An arginine on one strand of the target meets three helices of the starting binder, in a site that mixes charged side chains with hydrophobic patches. The target is a nuclear transport factor 2 family protein from Erythrobacteraceae, and the binder is a 64-residue minibinder. Every complex here is a computed model, and every binding outcome is a prediction drawn from it, not a measurement.

Target sequence: MHRWPALLGIAASLAIAAPVSAQDSSNADVLAVVDTFFEGLNTADAVLMNSVVAEGSLVTFVVESDDRPDLRVRTMEQATEGLVDGGNYYEEYWEPTVLVKGPIAVVWAPYLFDVDGKRSHCGIDVFNLLRLEGEWKITAIQYSVDEGCPAGR

Starting binder: MLTAREEALRNKEAVAEFALPRYGFESLRILRKVARGEELTEEEERELEEMMRNWRRYEERKAQ

Co-folded model of the target and the binder:
């Protein structure tokens, strides 16, 4: 008496096989953090801005002092203290370059900045992010101020 | 000759427009203290004086 014992079960590849869009999901998560930061800026909400920023984060930029470049370093708290007076500020970016590897991300994007509905300047924003305890946080910002805005901006 | 505070007060909008992209929101906080007649710390005074020097040079270059 013999019976056919041929049912190998369907290979249960768990649905955890890396989806083709794993990089797109990471990029979206990183950009969502930058978008939250700009939402805070655009609504004069320093609490919202700081909610996506790691403690001890820095903003660095260059000023022209007596016809020579000079470095400025601000803490995120220093950078946002002027925001809470309810000034009408608006920043947007476009065509971001997003780099993600493990716990490190960079967002590099052209931006425009408006004050009270009037174009102030354009430039490049650079955000450095780390994944800390499962969450992306901004750890450093650098920016430039260009002499003018791109065509159509 | 005007002090940095007096010059900032006479040119509020132009100075704020110059300072924001170059010094960030901290500069706006300092300029508001000036507008309210509040005392500045030594560090804030140095920052204000630097901003006003750079603003004057910026305005001079535009006038060329």
């Amino acid at each position: 008496m013999h019976r056919w014992p041929a049912l190998l079960g369907i290979a249960a590849s768990l649905a955890i096989a890396a989806p083709v869009s794993a990089q797109d999901s990471s990029n979206a998560d990183v950009l969502a953090v930058v978008d939250t930061f700009f939402e805070g800026l655009n609504t004069a909400d320093a609490v919202l801005m700081n909610s996506v920023v790691a403690e001890g984060s820095l903003v660095t930029f260059v000023v022209e002092s007596d016809d020579r470049p000079d470095l400025r370093v601000r803490t995120m708290e220093q950078a946002t203290e002027g925001l809470v007076d309810g000034g009408n500020y608006y920043e947007e970016y476009w065509e971001p370059t997003v780099l993600v590897k493990g716990p490190i991300a960079v967002v590099w994007a052209p931006y425009l900045f408006d004050v009270d509905g009037k174009r102030s300047h354009c430039g490049i924003d650079v955000f450095n992010l780390l994944r800390l305890e499962g969450e992306w946080k901004i750890t450093a910002i650098q920016y430039s101020v260009d002499e003018g805005c791109p065509a159509g901006r | 000759m005007l002090t940095a505070r007096e010059e900032a007060l006479r040119n509020k909008e132009a100075v704020a427009e110059f300072a924001l992209p170059r010094y960030g929101f901290e500069s706006l906080r300092i300029l508001r203290k000036v507008a309210r007649g509040e005392e500045l710390t030594e560090e804030e005074e140095r920052e204000l004086e630097e901003m006003m020097r750079n603003w004057r040079r910026y305005e001079e270059r535009k006038a060329q």

That arginine is the target's R74. Each round edits the parent, meaning the best binder so far, and is judged against it.

## Round 1: P21Y, Y23M and E50Q

The binder's P21 rests on target H121 and V145, its Y23 contacts target V63 and R74, and its E50 pairs with target R72 near D70. Does the P21Y, Y23M, E50Q variant bind more tightly than the parent?

No, it is predicted to bind less tightly, and the parent stays. The model finds no reliable placement for it, and no single edit can be blamed.

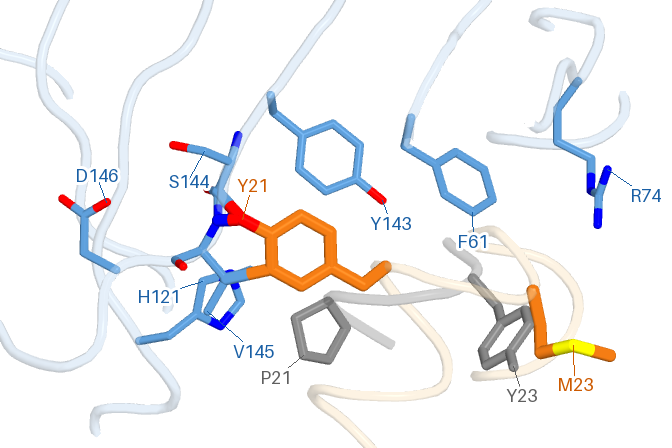
P21Y and Y23M near target F61, R74, H121 and V145, with old side chains gray, new ones orange and target residues blue. Only one of the repeated predictions is pictured each time, with dashes for its possible hydrogen bonds; the discussion ignores those that don't recur across predictions.

## Round 2: F25T

Binder F25, on helix 3, lies against target L41, A79, G82, L83, Y89 and F113. Does F25T strengthen binding?

Yes, predicted binding strengthens, and F25T is carried forward. Threonine keeps contact with target G82 and L83 and hydrogen-bonds to the backbone of A79, while binder R32 reaches target G86. A smaller side chain may let helix 3 settle more comfortably against the target's helix.

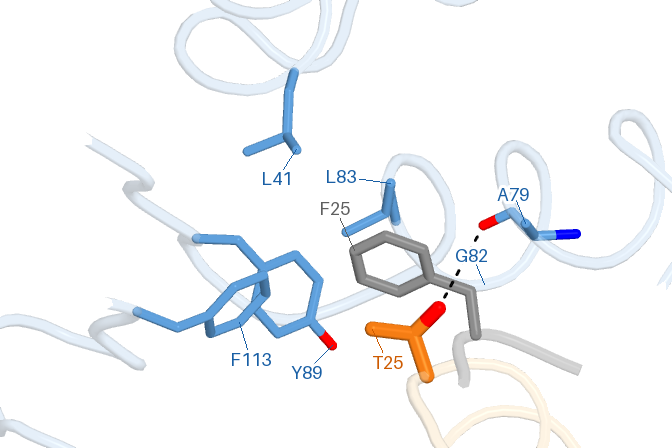
F25T among target L41, A79, G82, L83, Y89 and F113.

## Round 3: E47Q

Binder E47, on helix 4, forms salt bridges with target R72 and R74. Does E47Q help or hurt?

It hurts in the prediction, so the parent stays. Glutamine only grazes target R74, which now pairs with binder E26, and binder R32 leaves target G86. In this parent, the neutral amide seems to offer too little in exchange for the charge.

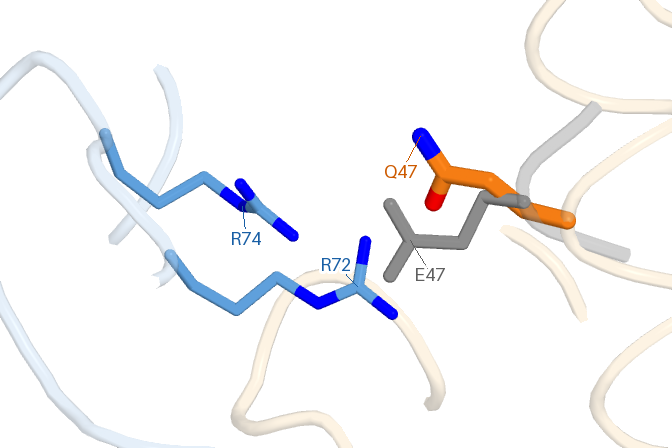
E47Q beside target R72 and R74.

## Round 4: E47W

The parent still pairs E47 with the target's R72 and R74. If we introduce E47W, should we expect improvement?

No, expect a decline, and E47 is retained. Tryptophan lies against both arginines, as aromatic rings often do. However, the hydrogen bonds from binder Y23 to target R74 and from binder T25 to target A79 disappear, and the new packing may not repay those losses here.

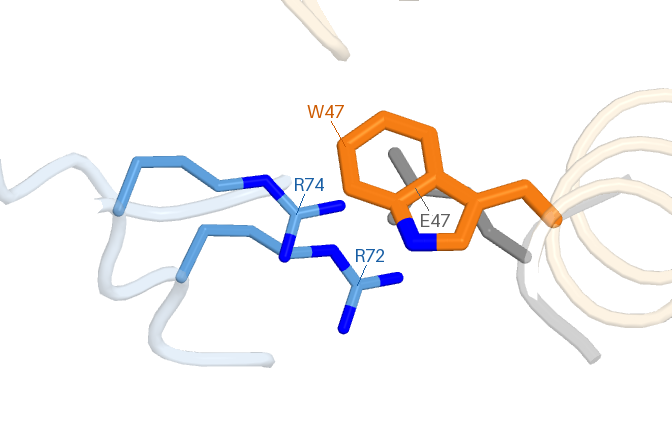
E47W beside target R72 and R74.

## Round 5: R29F

Binder R29, on helix 3, leans on target E81. In which direction does R29F push binding?

Upward, by prediction, and R29F joins the parent. The ring covers target A79, G82 and L83, and binder E26 gains a salt bridge to target R74. Glycine leaves a flat spot on the target's helix, which plausibly suits a flat, hydrophobic side chain.

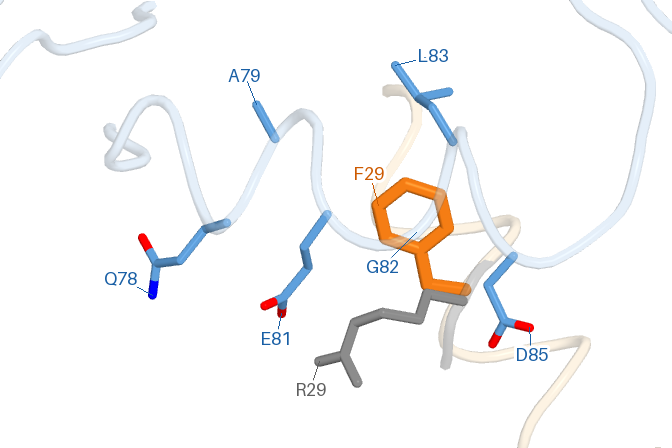
R29F with target A79, E81, G82 and L83.

## Round 6: R32N, E47V and E50F

Binder R32 hydrogen-bonds to the backbone of target G82 and D85. Binder E47 pairs with target R72 and R74, and binder E50 with R72. What would you expect from R32N, E47V and E50F together?

Expect much weaker binding, with no dependable modelled complex. The parent stays. Removing polar anchors from two helices at once may be too much, though the individual costs cannot be separated.

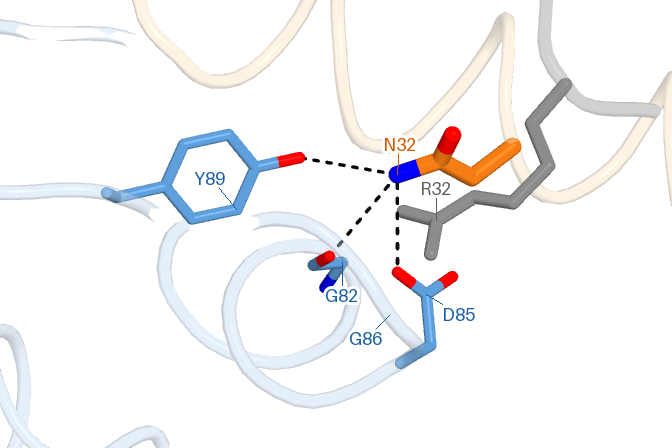
R32N near target G82, D85, G86 and Y89.

## Round 7: L20S

Binder L20, on helix 2, sits against target F113 and H121. Does the L20S variant bind more tightly than the parent?

No, it is predicted to bind less tightly and is set aside. Serine hydrogen-bonds to target S120, and binder L28 and F29 reach target V115 and Y89. But binder R32 loses its bonds to the target backbone, which, with the missing leucine packing, may outweigh those gains in this parent.

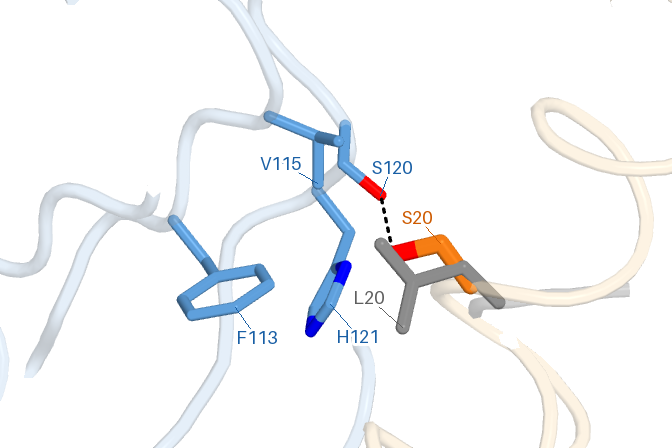
L20S with target F113, V115, S120 and H121.

## Round 8: L28M

Binder L28, on helix 3, rests on target Y89. Does L28M strengthen binding?

No, predicted binding gets weaker, and leucine stays. Methionine still meets target Y89, but the binder shifts: its F29 leaves target A79 and L83, and its Y23 leaves target V63. Leucine's compact, branched shape may position the helix better.

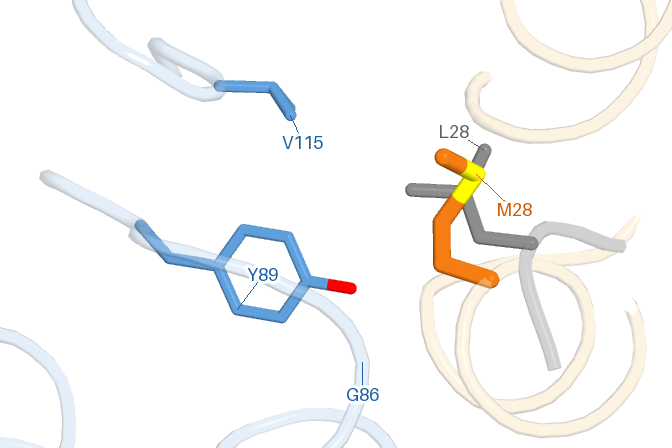
L28M near target G86, Y89 and V115.

## Round 9: F29M

Binder F29 covers target A79, G82 and L83. Does F29M help or hurt?

It hurts badly in the prediction, so F29 remains. Methionine moves to target E81, much as the original arginine did, and binder R32 loses its bond to the backbone of target D85. Hydrophobicity alone seems insufficient without a ring's broad face.

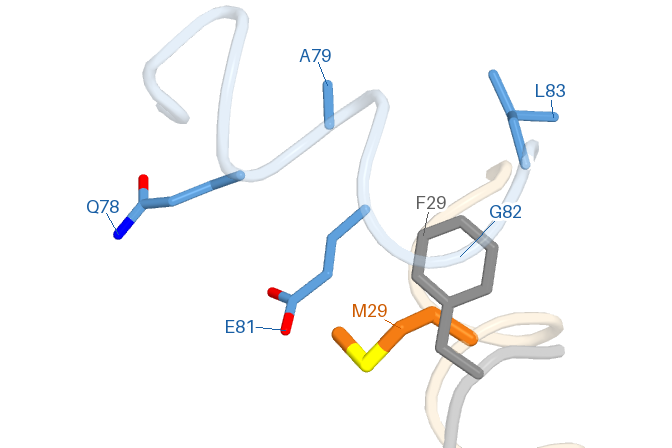
F29M with target A79, E81, G82 and L83.

## Round 10: R36E

Binder R36, on helix 3, forms a salt bridge with target D85. If we introduce R36E, should we expect improvement?

No, expect a decline, leaving the parent unchanged. Glutamate finds no lasting partner, and binder R32 again lets go of the backbone of target D85. Reversing the charge probably turns an attraction into a repulsion.

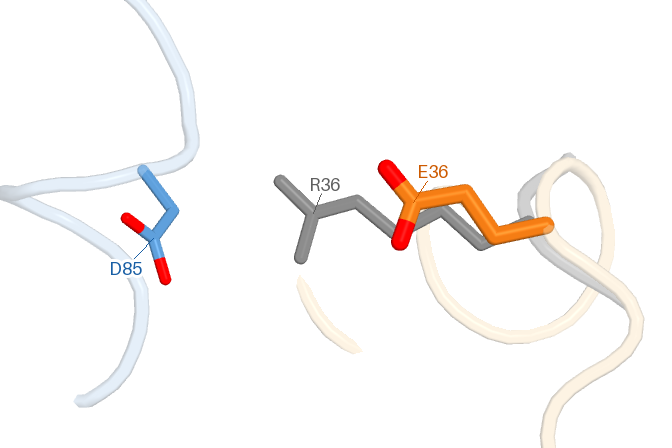
R36E near target D85.

## Round 11: R32F

Binder R32 lies along target D85 and hydrogen-bonds to the backbone there and at G82. In which direction does R32F push binding?

Sharply downward, by prediction, and the variant has no reliable placement. R32 is kept. Backbone carbonyls near a helix end welcome hydrogen-bond donors, and a phenyl ring offers none. The asparagine in round 6 can donate, but may lack arginine's reach and charge.

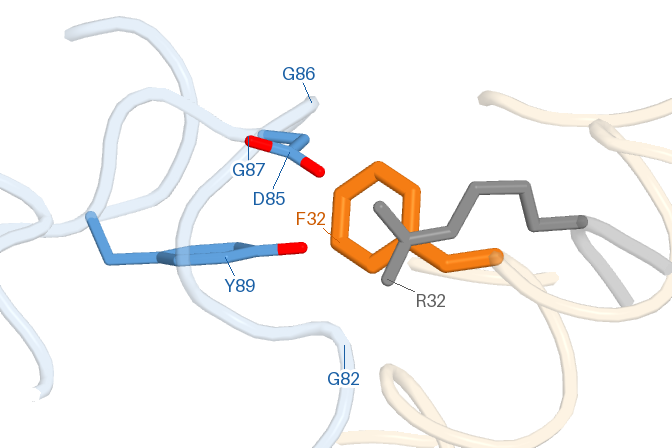
R32F near target G82, D85, G86 and Y89.

## Round 12: L20I

Binder L20 still contacts target F113 and H121. What would you expect from L20I?

Expect weaker binding, most likely, so the parent stands. Isoleucine meets target V115 instead, and binder F29 slips from target A79 and L83 toward E81. Branching closer to the backbone may nudge the binder enough to disturb the neighbouring helix.

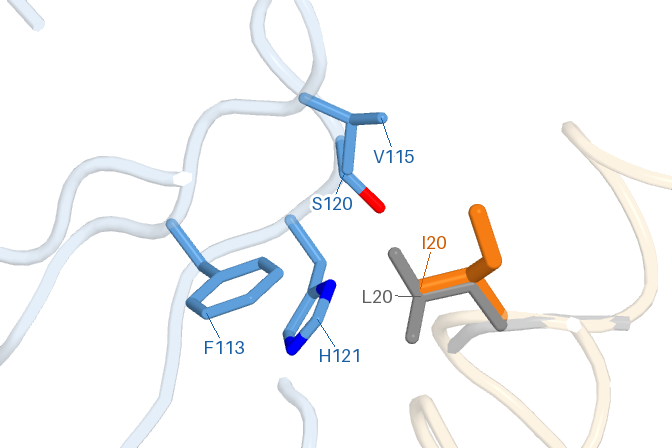
L20I with target F113, V115, S120 and H121.

## Round 13: E47I

In a parent that now carries F29, binder E47 still pairs with target R72 and R74. Does the E47I variant bind more tightly?

Yes, it is predicted to bind more tightly and becomes the parent. Isoleucine itself only brushes the arginines, and binder E50 loses its salt bridge to target R72. Elsewhere, binder E43 pairs with target R74, and binder R22 and Y23 engage target E64.

The gain may come from this rearrangement. Glutamine and tryptophan also removed the charge, in an earlier parent, and the contacts do not fully explain why they fared differently.

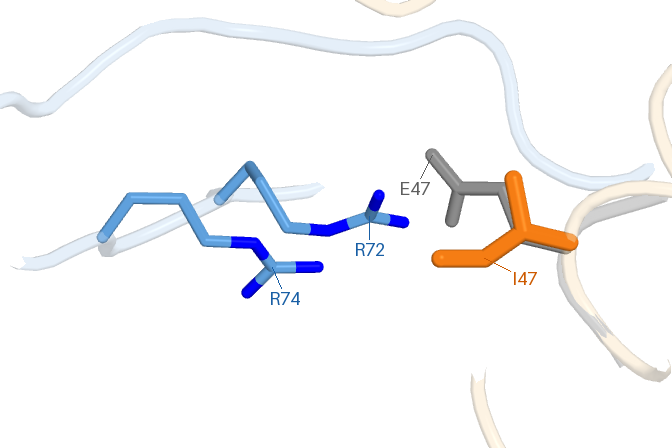
E47I beside target R72 and R74.

## Round 14: L20S with I47 present

With I47 in place, binder L20 continues to rest on target F113 and H121. Does L20S strengthen binding now?

No, predicted binding gets much weaker, and the parent stays. Serine again bonds to target S120, and binder L28 and F29 again reach target V115 and Y89. Meanwhile, binder R22 loses a backbone bond with target E64, and binder R32 loses its polar contacts with target D85. The cost may again lie partly away from the edit.

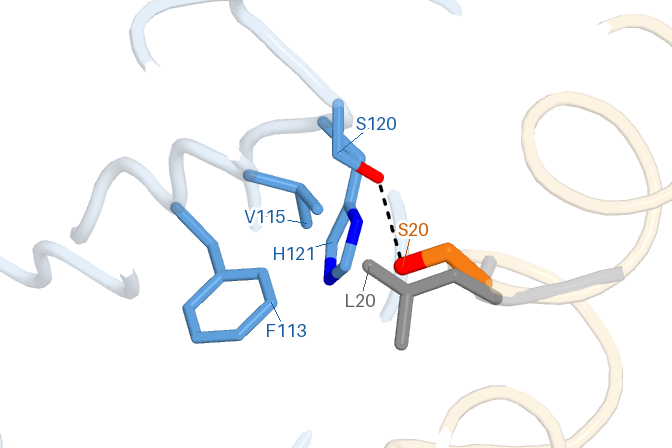
L20S in the I47 parent, with target F113, V115, S120 and H121.

## Round 15: R57Y

Binder R57, on helix 4, forms a salt bridge with target D67. Does R57Y help or hurt?

It hurts badly in the prediction, and the model cannot place the variant with confidence. R57 remains. The target's D66 and D67 form an acidic loop, where a neutral tyrosine is probably a poor substitute for a positive charge.

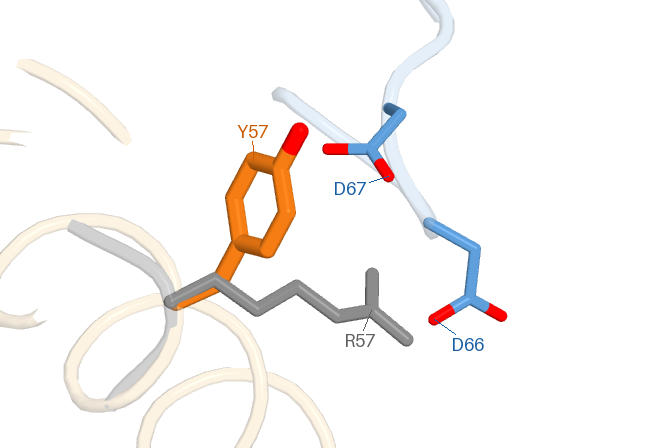
R57Y near target D66 and D67, with the variant laid onto the parent's pose.

## Round 16: L20S, E44Q and I47W

Binder L20 contacts target F113 and H121, binder E44 has no lasting target partner, and binder I47 skims target R72 and R74. If we introduce L20S, E44Q and I47W, should we expect improvement?

Yes, improvement is expected, and all three edits are carried forward. Binder S20 bonds to target S120, binder W47 lies against target F61 and R74, and Q44 stays out of contact. Binder L28 and F29 again reach target V115 and Y89.

Serine at 20 and tryptophan at 47 each lost ground alone in earlier parents. Here the tryptophan reaches target F61, which may help support the arrangement that serine brings, but no edit can take sole credit.

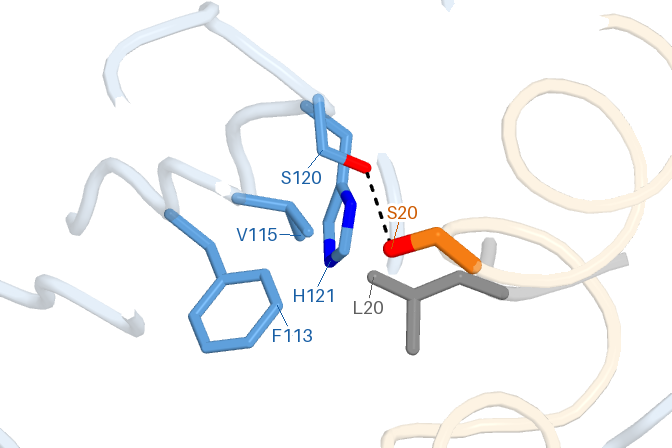
L20S in the three-edit variant, with target F113, V115, S120 and H121.

## Round 17: L28P

Binder L28 now touches both Y89 and V115 of the target. In which direction does L28P push binding?

Steeply downward, by prediction, so L28 stays. Proline keeps only target Y89, and binder F29 comes away from target T80, L83 and Y89. Proline lacks the backbone hydrogen that a helix needs, so it probably distorts helix 3 right beside that ring.

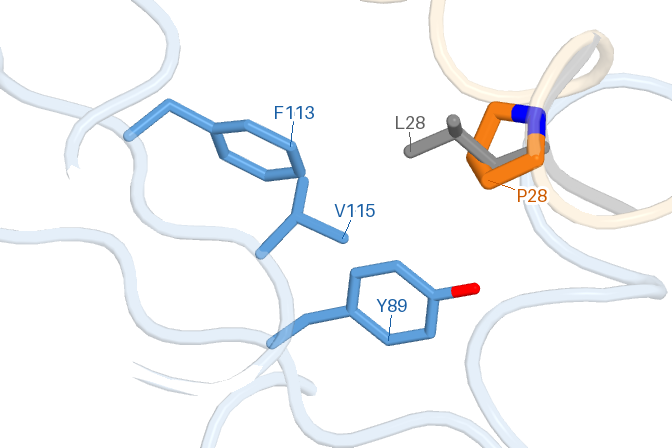
L28P near target Y89, F113 and V115.

## Round 18: F29Y

Binder F29 lies across target T80, G82, L83 and Y89. What would you expect from F29Y?

Expect roughly unchanged binding, and the parent keeps F29. Tyrosine meets target E81, G82 and D85, while binder R32 gains contacts with target D85, G86 and Y89. Both rings cover G82, and the added contacts may offset the hydrophobic ones given up.

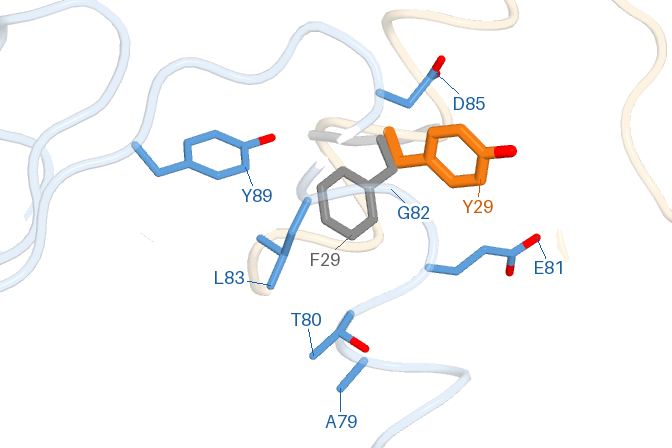
F29Y with target T80, E81, G82, L83, D85 and Y89.

## What this target wants

The best design is the round 16 variant, which differs from the start by L20S, F25T, R29F, E44Q and E47W. Its interface is modelled with confidence, and it is predicted to bind far better than the starting binder.

Final binder: MLTAREEALRNKEAVAEFASPRYGTESLFILRKVARGEELTEEQERWLEEMMRNWRRYEERKAQ

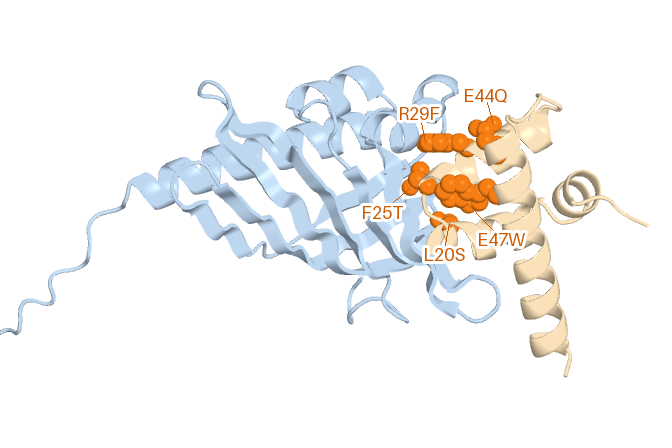
The final complex, with the target pale blue, the binder pale orange and side chains that differ from the start as orange spheres.

On binder helix 3, the predictions favor an aromatic ring at 29 over target G82, leucine at 28 against target Y89 and V115, and threonine over phenylalanine at 25. They also favor arginines at 32 and 36, toward target D85, although R32 makes no steady contact in the final model.

Along helix 4, the modelled interface follows the target's charges. Binder E43 and E50, joined by E26 from helix 3, meet target R74 and R72, while binder R53, R57 and R61 meet target D66 and D67. Of these, only R57 is tested alone. On helix 2, binder E17, P21 and Y23 meet target K118, H121 and V63.

Binder positions 20 and 47 depend on context. Isoleucine at 47 is favored in a parent with F29, while serine at 20 and tryptophan at 47 are favored only together, alongside Q44. The predictions argue against methionine at 28 or 29, proline at 28, isoleucine at 20, glutamine at 47, an acid at 36, and aromatic rings in place of the arginines at 32 and 57.